User: The target is a helix-turn-helix domain-containing protein from the Rhizobium/Agrobacterium group.

Target sequence: MSTCIPVPMLPAEIITIKEAAYRAHVAEKKIRQWVREDGIGRQSGPGSSIQVSAVALEMKVCGATAALELLRQNQRESEDVRFYIDRVGASL

Starting binder: NINKEALKILTEKMPEYARIMKEWNKKEYGKPEVTLEQITNAMYDMAYEEGYSYDEVDFSEEDVQKFLDIYYKVVNQ

In silico complex, binder last:
Amino acid sequence: MSTCIPVPMLPAEIITIKEAAYRAHVAEKKIRQWVREDGIGRQSGPGSSIQVSAVALEMKVCGATAALELLRQNQRESEDVRFYIDRVGASL
Amino acid sequence: NINKEALKILTEKMPEYARIMKEWNKKEYGKPEVTLEQITNAMYDMAYEEGYSYDEVDFSEEDVQKFLDIYYKVVNQ
Repeated sequence: MSTCIPVPMLPAEIITIKEAAYRAHVAEKKIRQWVREDGIGRQSGPGSSIQVSAVALEMKVCGATAALELLRQNQRESEDVRFYIDRVGASL
Repeated sequence: NINKEALKILTEKMPEYARIMKEWNKKEYGKPEVTLEQITNAMYDMAYEEGYSYDEVDFSEEDVQKFLDIYYKVVNQ
């Protein structure tokens, strides 16, 4: 199973697996899978807490693959990325 | 589809991954104590390292408790 490079995330954007599963209406296992396969989160070592980007989560739920790749490249000023940052910020 | 052979292999590997987790926790936190969330994360880390898709595995509360028990047995040796 290949691992995708985790998206960069600001402290205010970080949520837990439990919160991510709640927001996306999926099982925690699905969030773990998205972290591994899509890099919407990060983990520092064996068993360590998983930090999920609320911004990347929303992009993944919406199928915004291009925006997710721009976020991964830290292109936060792009319109596609700012749309999701603002959308998530309104719910934080 | 749950891969029952994967679950059997992962169960046999639990002591090995418990030792890895023990050494990480000693290095990073200076103490062995863990939460159930950390145990669950470590079980998925184990599945990943053994080459299984998360779609193939499903860990019951009993499985999580088993790994926790093995972890503290390793810690107390």

Model: None of these binders has been made or tested, so all structures and outcomes are predictions.

User: In the computational model, do the binder mutations p.Met14Phe and p.Trp24Phe tighten or loosen the complex?

Model: They tighten the modelled complex, giving a new incumbent. Both lie in helix 1, where position 14 has no steady target contact before or after. Phe24 keeps tryptophan's packing on the target's Ser44-Gly45-Pro46 loop but loses its hydrogen bond to Ser48. The binder's Tyr17 and Met21 now pack on target Pro46, and its Gln38 on Ser48, while its Asn41 and Asp45 give up hydrogen bonds to that loop. Better packing may outweigh those bonds, though neither mutation can be credited alone.

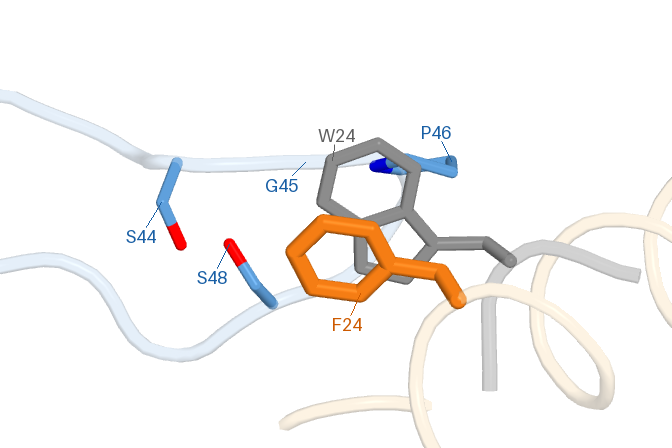
The p.Trp24Phe site beside target Ser44, Gly45, Pro46 and Ser48, with the old side chain gray, the new one orange and target residues blue. These views use one predicted model apiece and draw its polar contacts as dashes; a bond that most other predictions lack is treated as absent in the text.

User: True or false: p.Tyr54Asp with p.Asp58Asn weakens predicted binding.

Model: True, it becomes much weaker, and the incumbent stays. Tyr54, in a binder loop, lies against the target's Lys29, Arg32, Gln33 and Arg36. Aspartate forms a salt bridge with Arg36 but no longer packs on either arginine. Position 58 only grazes Lys29 either way. The likely lesson is that a charge pair cannot replace a broad ring here.

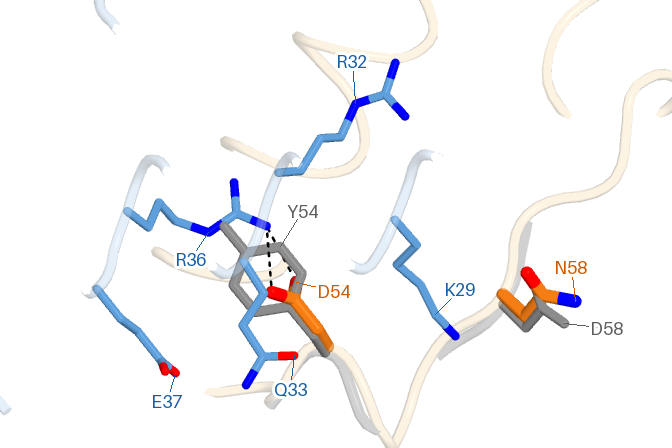
The p.Tyr54Asp and p.Asp58Asn sites with target Lys29, Arg32, Gln33 and Arg36.

User: Do p.Ile20Lys and p.Tyr48Met make a better or a worse binder?

Model: A better one, by prediction, and it becomes the incumbent. Lys20 in helix 1 hardly reaches target Pro46, which isoleucine packed against. Met48 in helix 2 packs on target Arg36, as tyrosine did. Flexible methionine may fit the arginine more comfortably, but the contacts do not explain the gain.

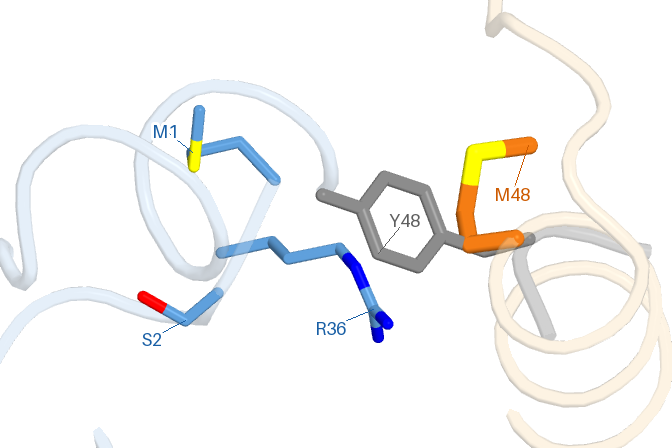
The p.Tyr48Met site with target Met1, Ser2 and Arg36.

User: Do p.Ile2Ser and p.Lys22Leu tighten or loosen the modelled complex?

Model: They tighten it, and both carry forward. Neither helix 1 position holds a steady target contact before or after, so any benefit is presumably indirect, perhaps through the binder's own fold.

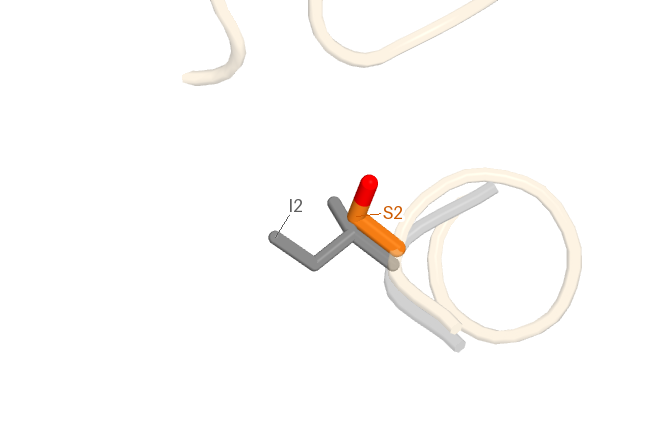
The p.Ile2Ser site, with no target residue near enough to draw.

User: True or false: p.Tyr17Leu with p.Asp58Trp lowers predicted affinity.

Model: True, it drops, and the pair is set aside. The binder's Tyr17 packs on target Pro46, whereas leucine scarcely reaches it. Trp58, like aspartate, only brushes target Lys29. Aromatic rings stack well against proline, so losing that ring is a plausible cause.

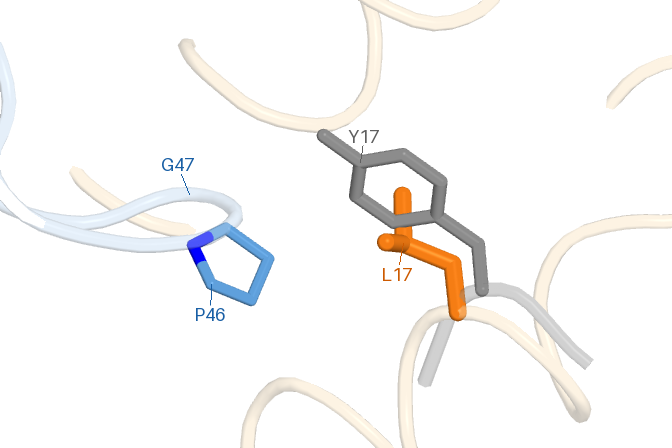
The p.Tyr17Leu site with target Pro46 and Gly47.

User: Is the binder better or worse with p.Thr40Arg and p.Glu49Phe?

Model: Far worse in the prediction. Both sit in helix 2. Arg40 packs on target Arg32 as threonine did, but brings two positive charges together. Phe49 loses glutamate's salt bridge to target Arg36, and the binder's Asp45 loses its bridge too. Repulsion and lost charge pairing probably both hurt on this basic surface.

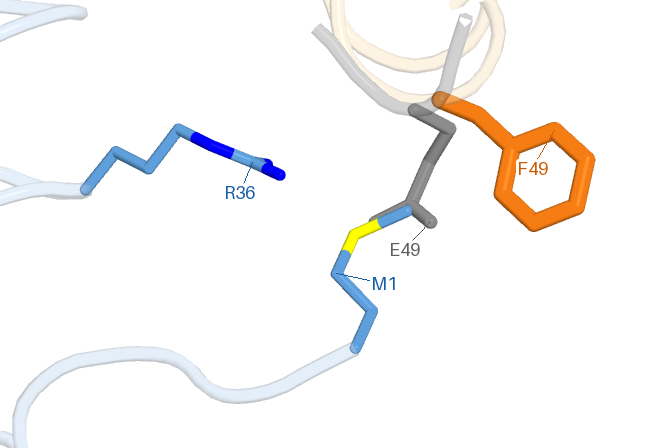
The p.Glu49Phe site with target Met1 and Arg36.

User: In the model, do p.Phe24Ser and p.Tyr44Asp tighten or loosen the complex?

Model: They loosen the modelled complex greatly. Ser24 retains only a faint touch on the target loop that phenylalanine covered. Asp44, in helix 2, replaces packing on target Lys29 and Arg32 with salt bridges to both. The binder's Glu28 gains a hydrogen bond to target Ser44, but its Asn41 and Tyr54 lose their hold on Arg32, and Tyr54 also loses its backbone bond to Lys29. New polar contacts apparently cannot repay the loss of two rings.

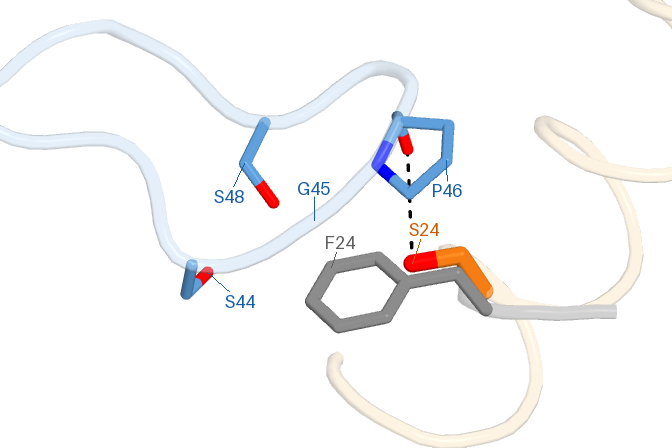
The p.Phe24Ser site with target Ser44, Gly45, Pro46 and Ser48.

User: True or false: p.Gln38Leu with p.Tyr54Trp makes a weaker binder.

Model: False; predicted binding barely shifts, so the incumbent stays. Leu38 in helix 2 packs on target Ser48 and Ser49 instead of Gly47 and Ser48. Trp54 keeps tyrosine's contacts and adds a hydrogen bond to target Glu37. Another large aromatic seems acceptable at 54, although the two mutations could offset each other.

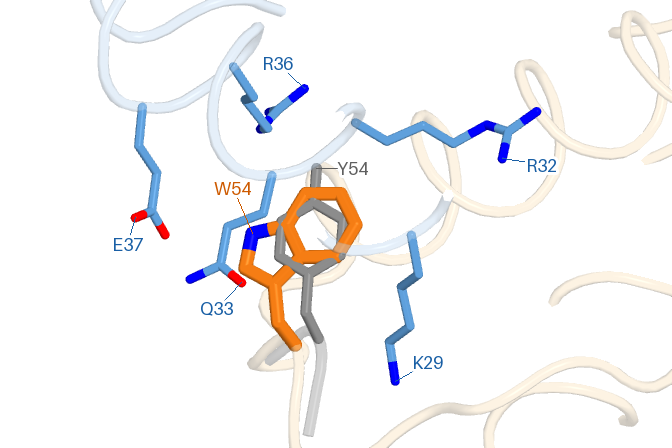
The p.Tyr54Trp site with target Lys29, Arg32, Gln33, Arg36 and Glu37.

User: Do p.Tyr17Met and p.Thr40Trp give a better or a worse binder?

Model: A worse one, as computed. Like leucine, Met17 hardly contacts target Pro46. Trp40 packs on target Arg32 as threonine did, and the binder's Glu37 gains contacts with target Ser49 and Ile50. This second decline with weakened proline packing supports a role for Tyr17, without isolating it.

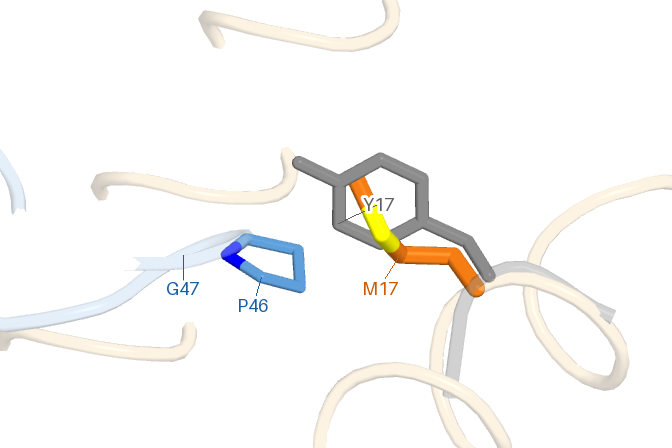
The p.Tyr17Met site with target Pro46 and Gly47.

User: Do p.Phe24Tyr and p.Tyr54Arg tighten or loosen the predicted complex?

Model: They loosen it sharply, and the model cannot place the binder reliably, so the new contacts are unknown. Tyr24 adds a hydroxyl to the ring that covered the target loop. Arg54 puts a positive charge where tyrosine lay among target Lys29, Arg32 and Arg36, so repulsion is a reasonable guess.

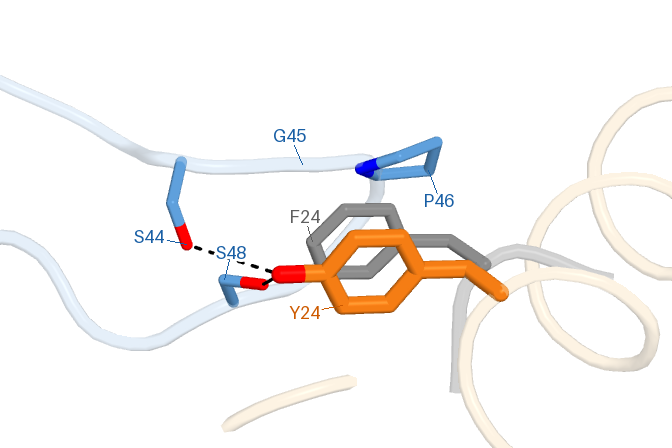
The p.Phe24Tyr site with target Ser44, Gly45, Pro46 and Ser48.

User: True or false: p.Phe14Met with p.Met48Tyr weakens modelled binding.

Model: True, and by a lot. Both restore starting residues. Position 14 still has no steady target contact, while Tyr48 keeps the packing on target Arg36 and adds a hydrogen bond to Thr3. The binder's Asp45 regains its bonds to target Gln43 and Gly47, but its Tyr17 and Met21 leave Pro46, and its Gln38 leaves Ser48. This largely undoes the first step's rearrangement despite keeping Phe24, hinting that Phe14 shapes the interface indirectly.

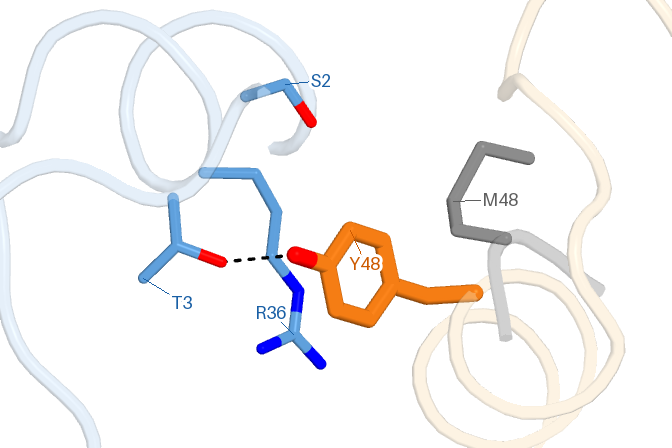
The p.Met48Tyr site with target Ser2, Thr3 and Arg36.

User: Do p.Phe24Met and p.Glu37Ser leave the binder better or worse?

Model: Far worse by prediction, with no trustworthy bound arrangement. In the incumbent, Phe24 covers target Ser44 to Pro46, while Glu37 in helix 2 only skims target Ile17, Arg32, Ser49 and Ile50. Losing the flat ring is the likelier cause, but that is uncertain.

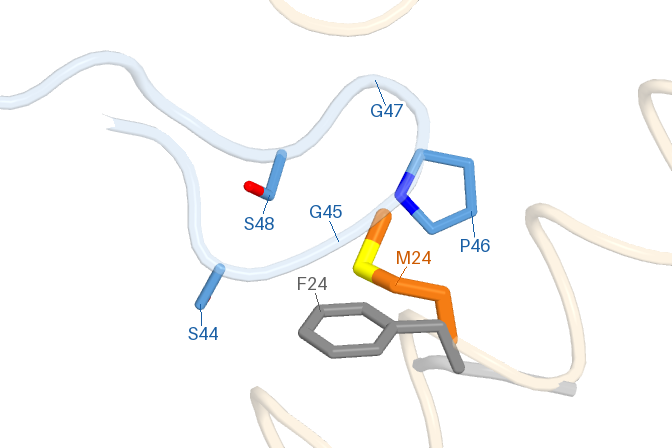
The p.Phe24Met variant laid onto the incumbent's pose, with target residues Ser44 through Ser48.

User: In the model, do p.Asp45Tyr and p.Met48Leu tighten or loosen the complex?

Model: They loosen the modelled complex severely, leaving the binder's position in doubt. Both original residues engage target Arg36, Asp45 through a salt bridge and Met48 through packing. Swapping the acid for a bulky ring and methionine for a branched chain may disrupt both contacts.

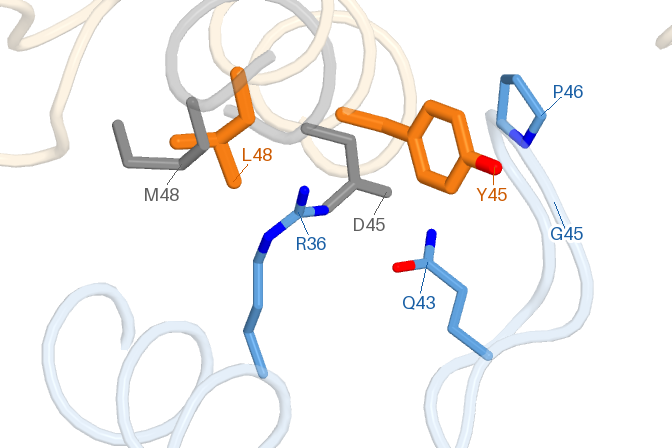
The p.Asp45Tyr and p.Met48Leu sites with target Arg36, Gln43, Gly45 and Pro46.

User: True or false: p.Ala42Arg with p.Tyr54Ser reduces predicted affinity.

Model: True, it falls steeply, and no dependable pose emerges. Ala42 in helix 2 only grazes target Gly47, and arginine is much bulkier. Serine is presumably too small to cover the target surface from Lys29 to Arg36 as Tyr54 does.

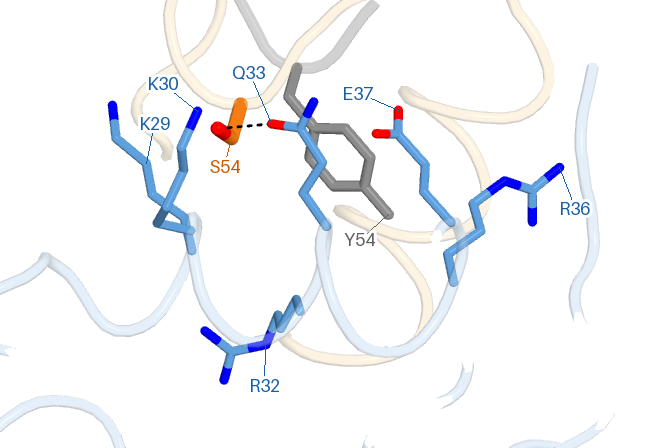
The p.Tyr54Ser site with target Lys29, Arg32, Gln33 and Arg36.

User: Does p.Ala42Arg with p.Asp45Glu make a better or a worse binder?

Model: A worse one, the model predicts. Arg42 packs on target Pro46 and Gly47, while the binder's Tyr17 and Met21 lose Pro46. The longer Glu45 trades the salt bridge with target Arg36 for hydrogen bonds to Gln43 and the Gly47 backbone. Both exchanges may be unfavorable. Since Arg42 allows a defined pose here, Ser54 probably contributed to the previous step's larger drop.

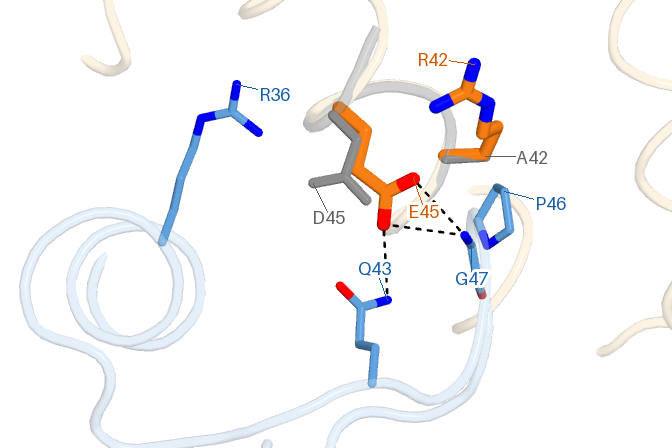
The p.Asp45Glu and p.Ala42Arg sites with target Arg36, Gln43, Pro46 and Gly47.

User: Do p.Tyr17Trp and p.Tyr44Gln tighten or loosen the computed complex?

Model: They loosen it greatly, and the binder's placement is unreliable. Tryptophan enlarges the ring that packed on target Pro46, while glutamine removes the one lying on target Lys29 and Arg32. The result fits a need for an aromatic at 44, though crowding at 17 is also possible.

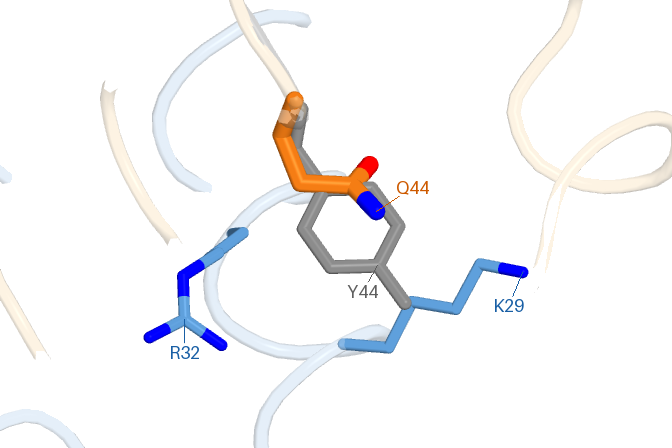
The p.Tyr44Gln site with target Lys29 and Arg32.

User: True or false: p.Phe24Tyr with p.Asn41Asp makes a weaker binder.

Model: True, it is predicted to be far weaker. Tyr24 keeps the loop packing and extends it to target Ser48. Asp41, in helix 2, turns a hydrogen bond with target Arg32 into a salt bridge and still packs on Ile50, but loses Gly47 and the bond to the Ser48 backbone. Unlike asparagine, aspartate cannot donate a side-chain hydrogen bond, which may explain that loss.

The binder's Lys20 and Met21 gain loop contacts, but its Gln38 leaves Ser48 and its Glu37 nears the like-charged target Glu28. Both Tyr24 variants fare badly, so the hydroxyl may share the blame.

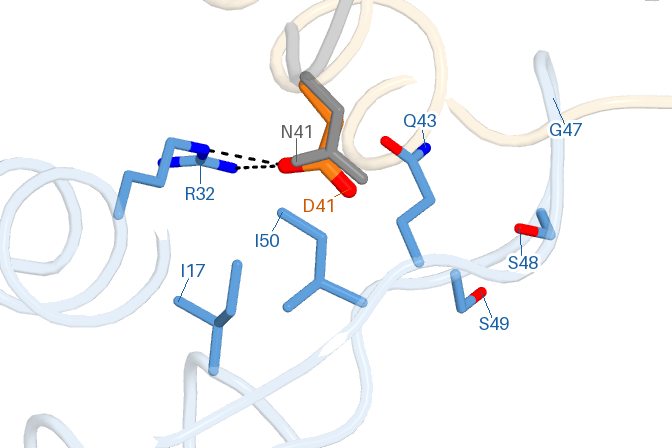
The p.Asn41Asp site with target Arg32, Gly47, Ser48 and Ile50.

User: Is the binder better or worse with p.Tyr44Phe and p.Glu49Trp?

Model: Worse, according to the prediction. Phe44 preserves the packing on target Lys29 and Arg32, but Trp49 only brushes Arg36, where glutamate formed a salt bridge. The binder's Tyr54 also stops packing on Lys29. As with Phe49, the missing acid is a likely cost.

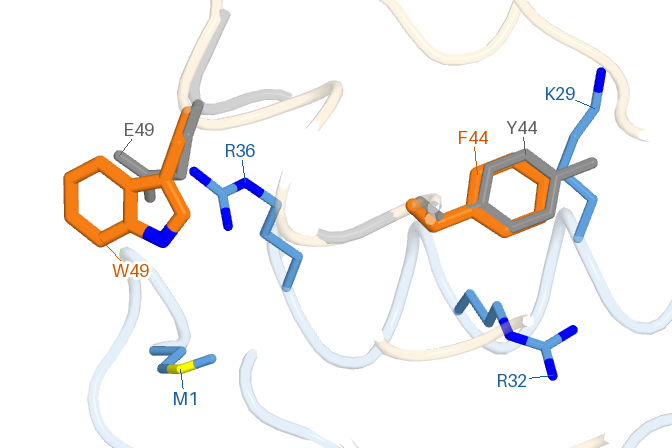
The p.Tyr44Phe and p.Glu49Trp sites with target Met1, Lys29, Arg32 and Arg36.

User: Which design comes out best overall?

Model: The incumbent from step four, carrying p.Ile2Ser, p.Met14Phe, p.Ile20Lys, p.Lys22Leu, p.Trp24Phe and p.Tyr48Met. It is predicted to bind far better than the start, with a confidently modelled interface.

Its sequence: NSNKEALKILTEKFPEYARKMLEFNKKEYGKPEVTLEQITNAMYDMAMEEGYSYDEVDFSEEDVQKFLDIYYKVVNQ

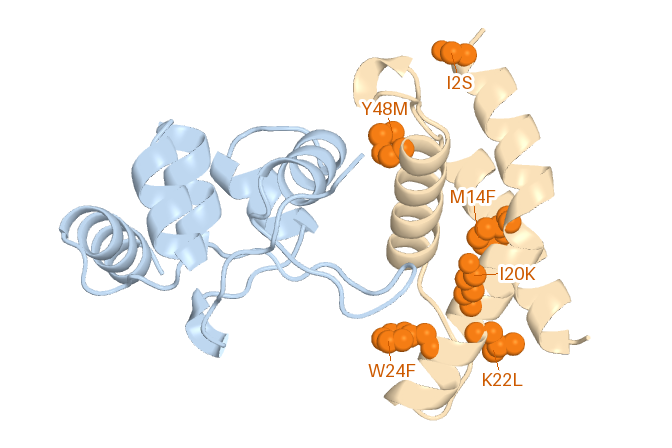
The final complex, with the target pale blue, the binder pale orange and side chains that differ from the start as orange spheres.

User: What does this target want from a binder?

Model: The predictions favor covering two patches, although paired mutations leave each residue's share uncertain. On the target loop around Pro46, they favor packing by the binder's Tyr17, Met21 and Phe24, with Gln38 alongside and a neutral Asn41 linking that loop to target Arg32.

On the target's basic helix, they favor broad aromatics at binder positions 44 and 54, with tyrosine or tryptophan at 54. Target Arg36 is best met by Met48 and the acids Asp45 and Glu49, while Val57 adds a backbone bond to target Lys29. Away from the interface, Phe14, Ser2 and Leu22 appear worth keeping.

The predictions argue against shrinking the rings, trading packing for salt bridges, removing the acids beside Arg36, or placing arginine at binder positions 40 or 54, facing the target's positive charges.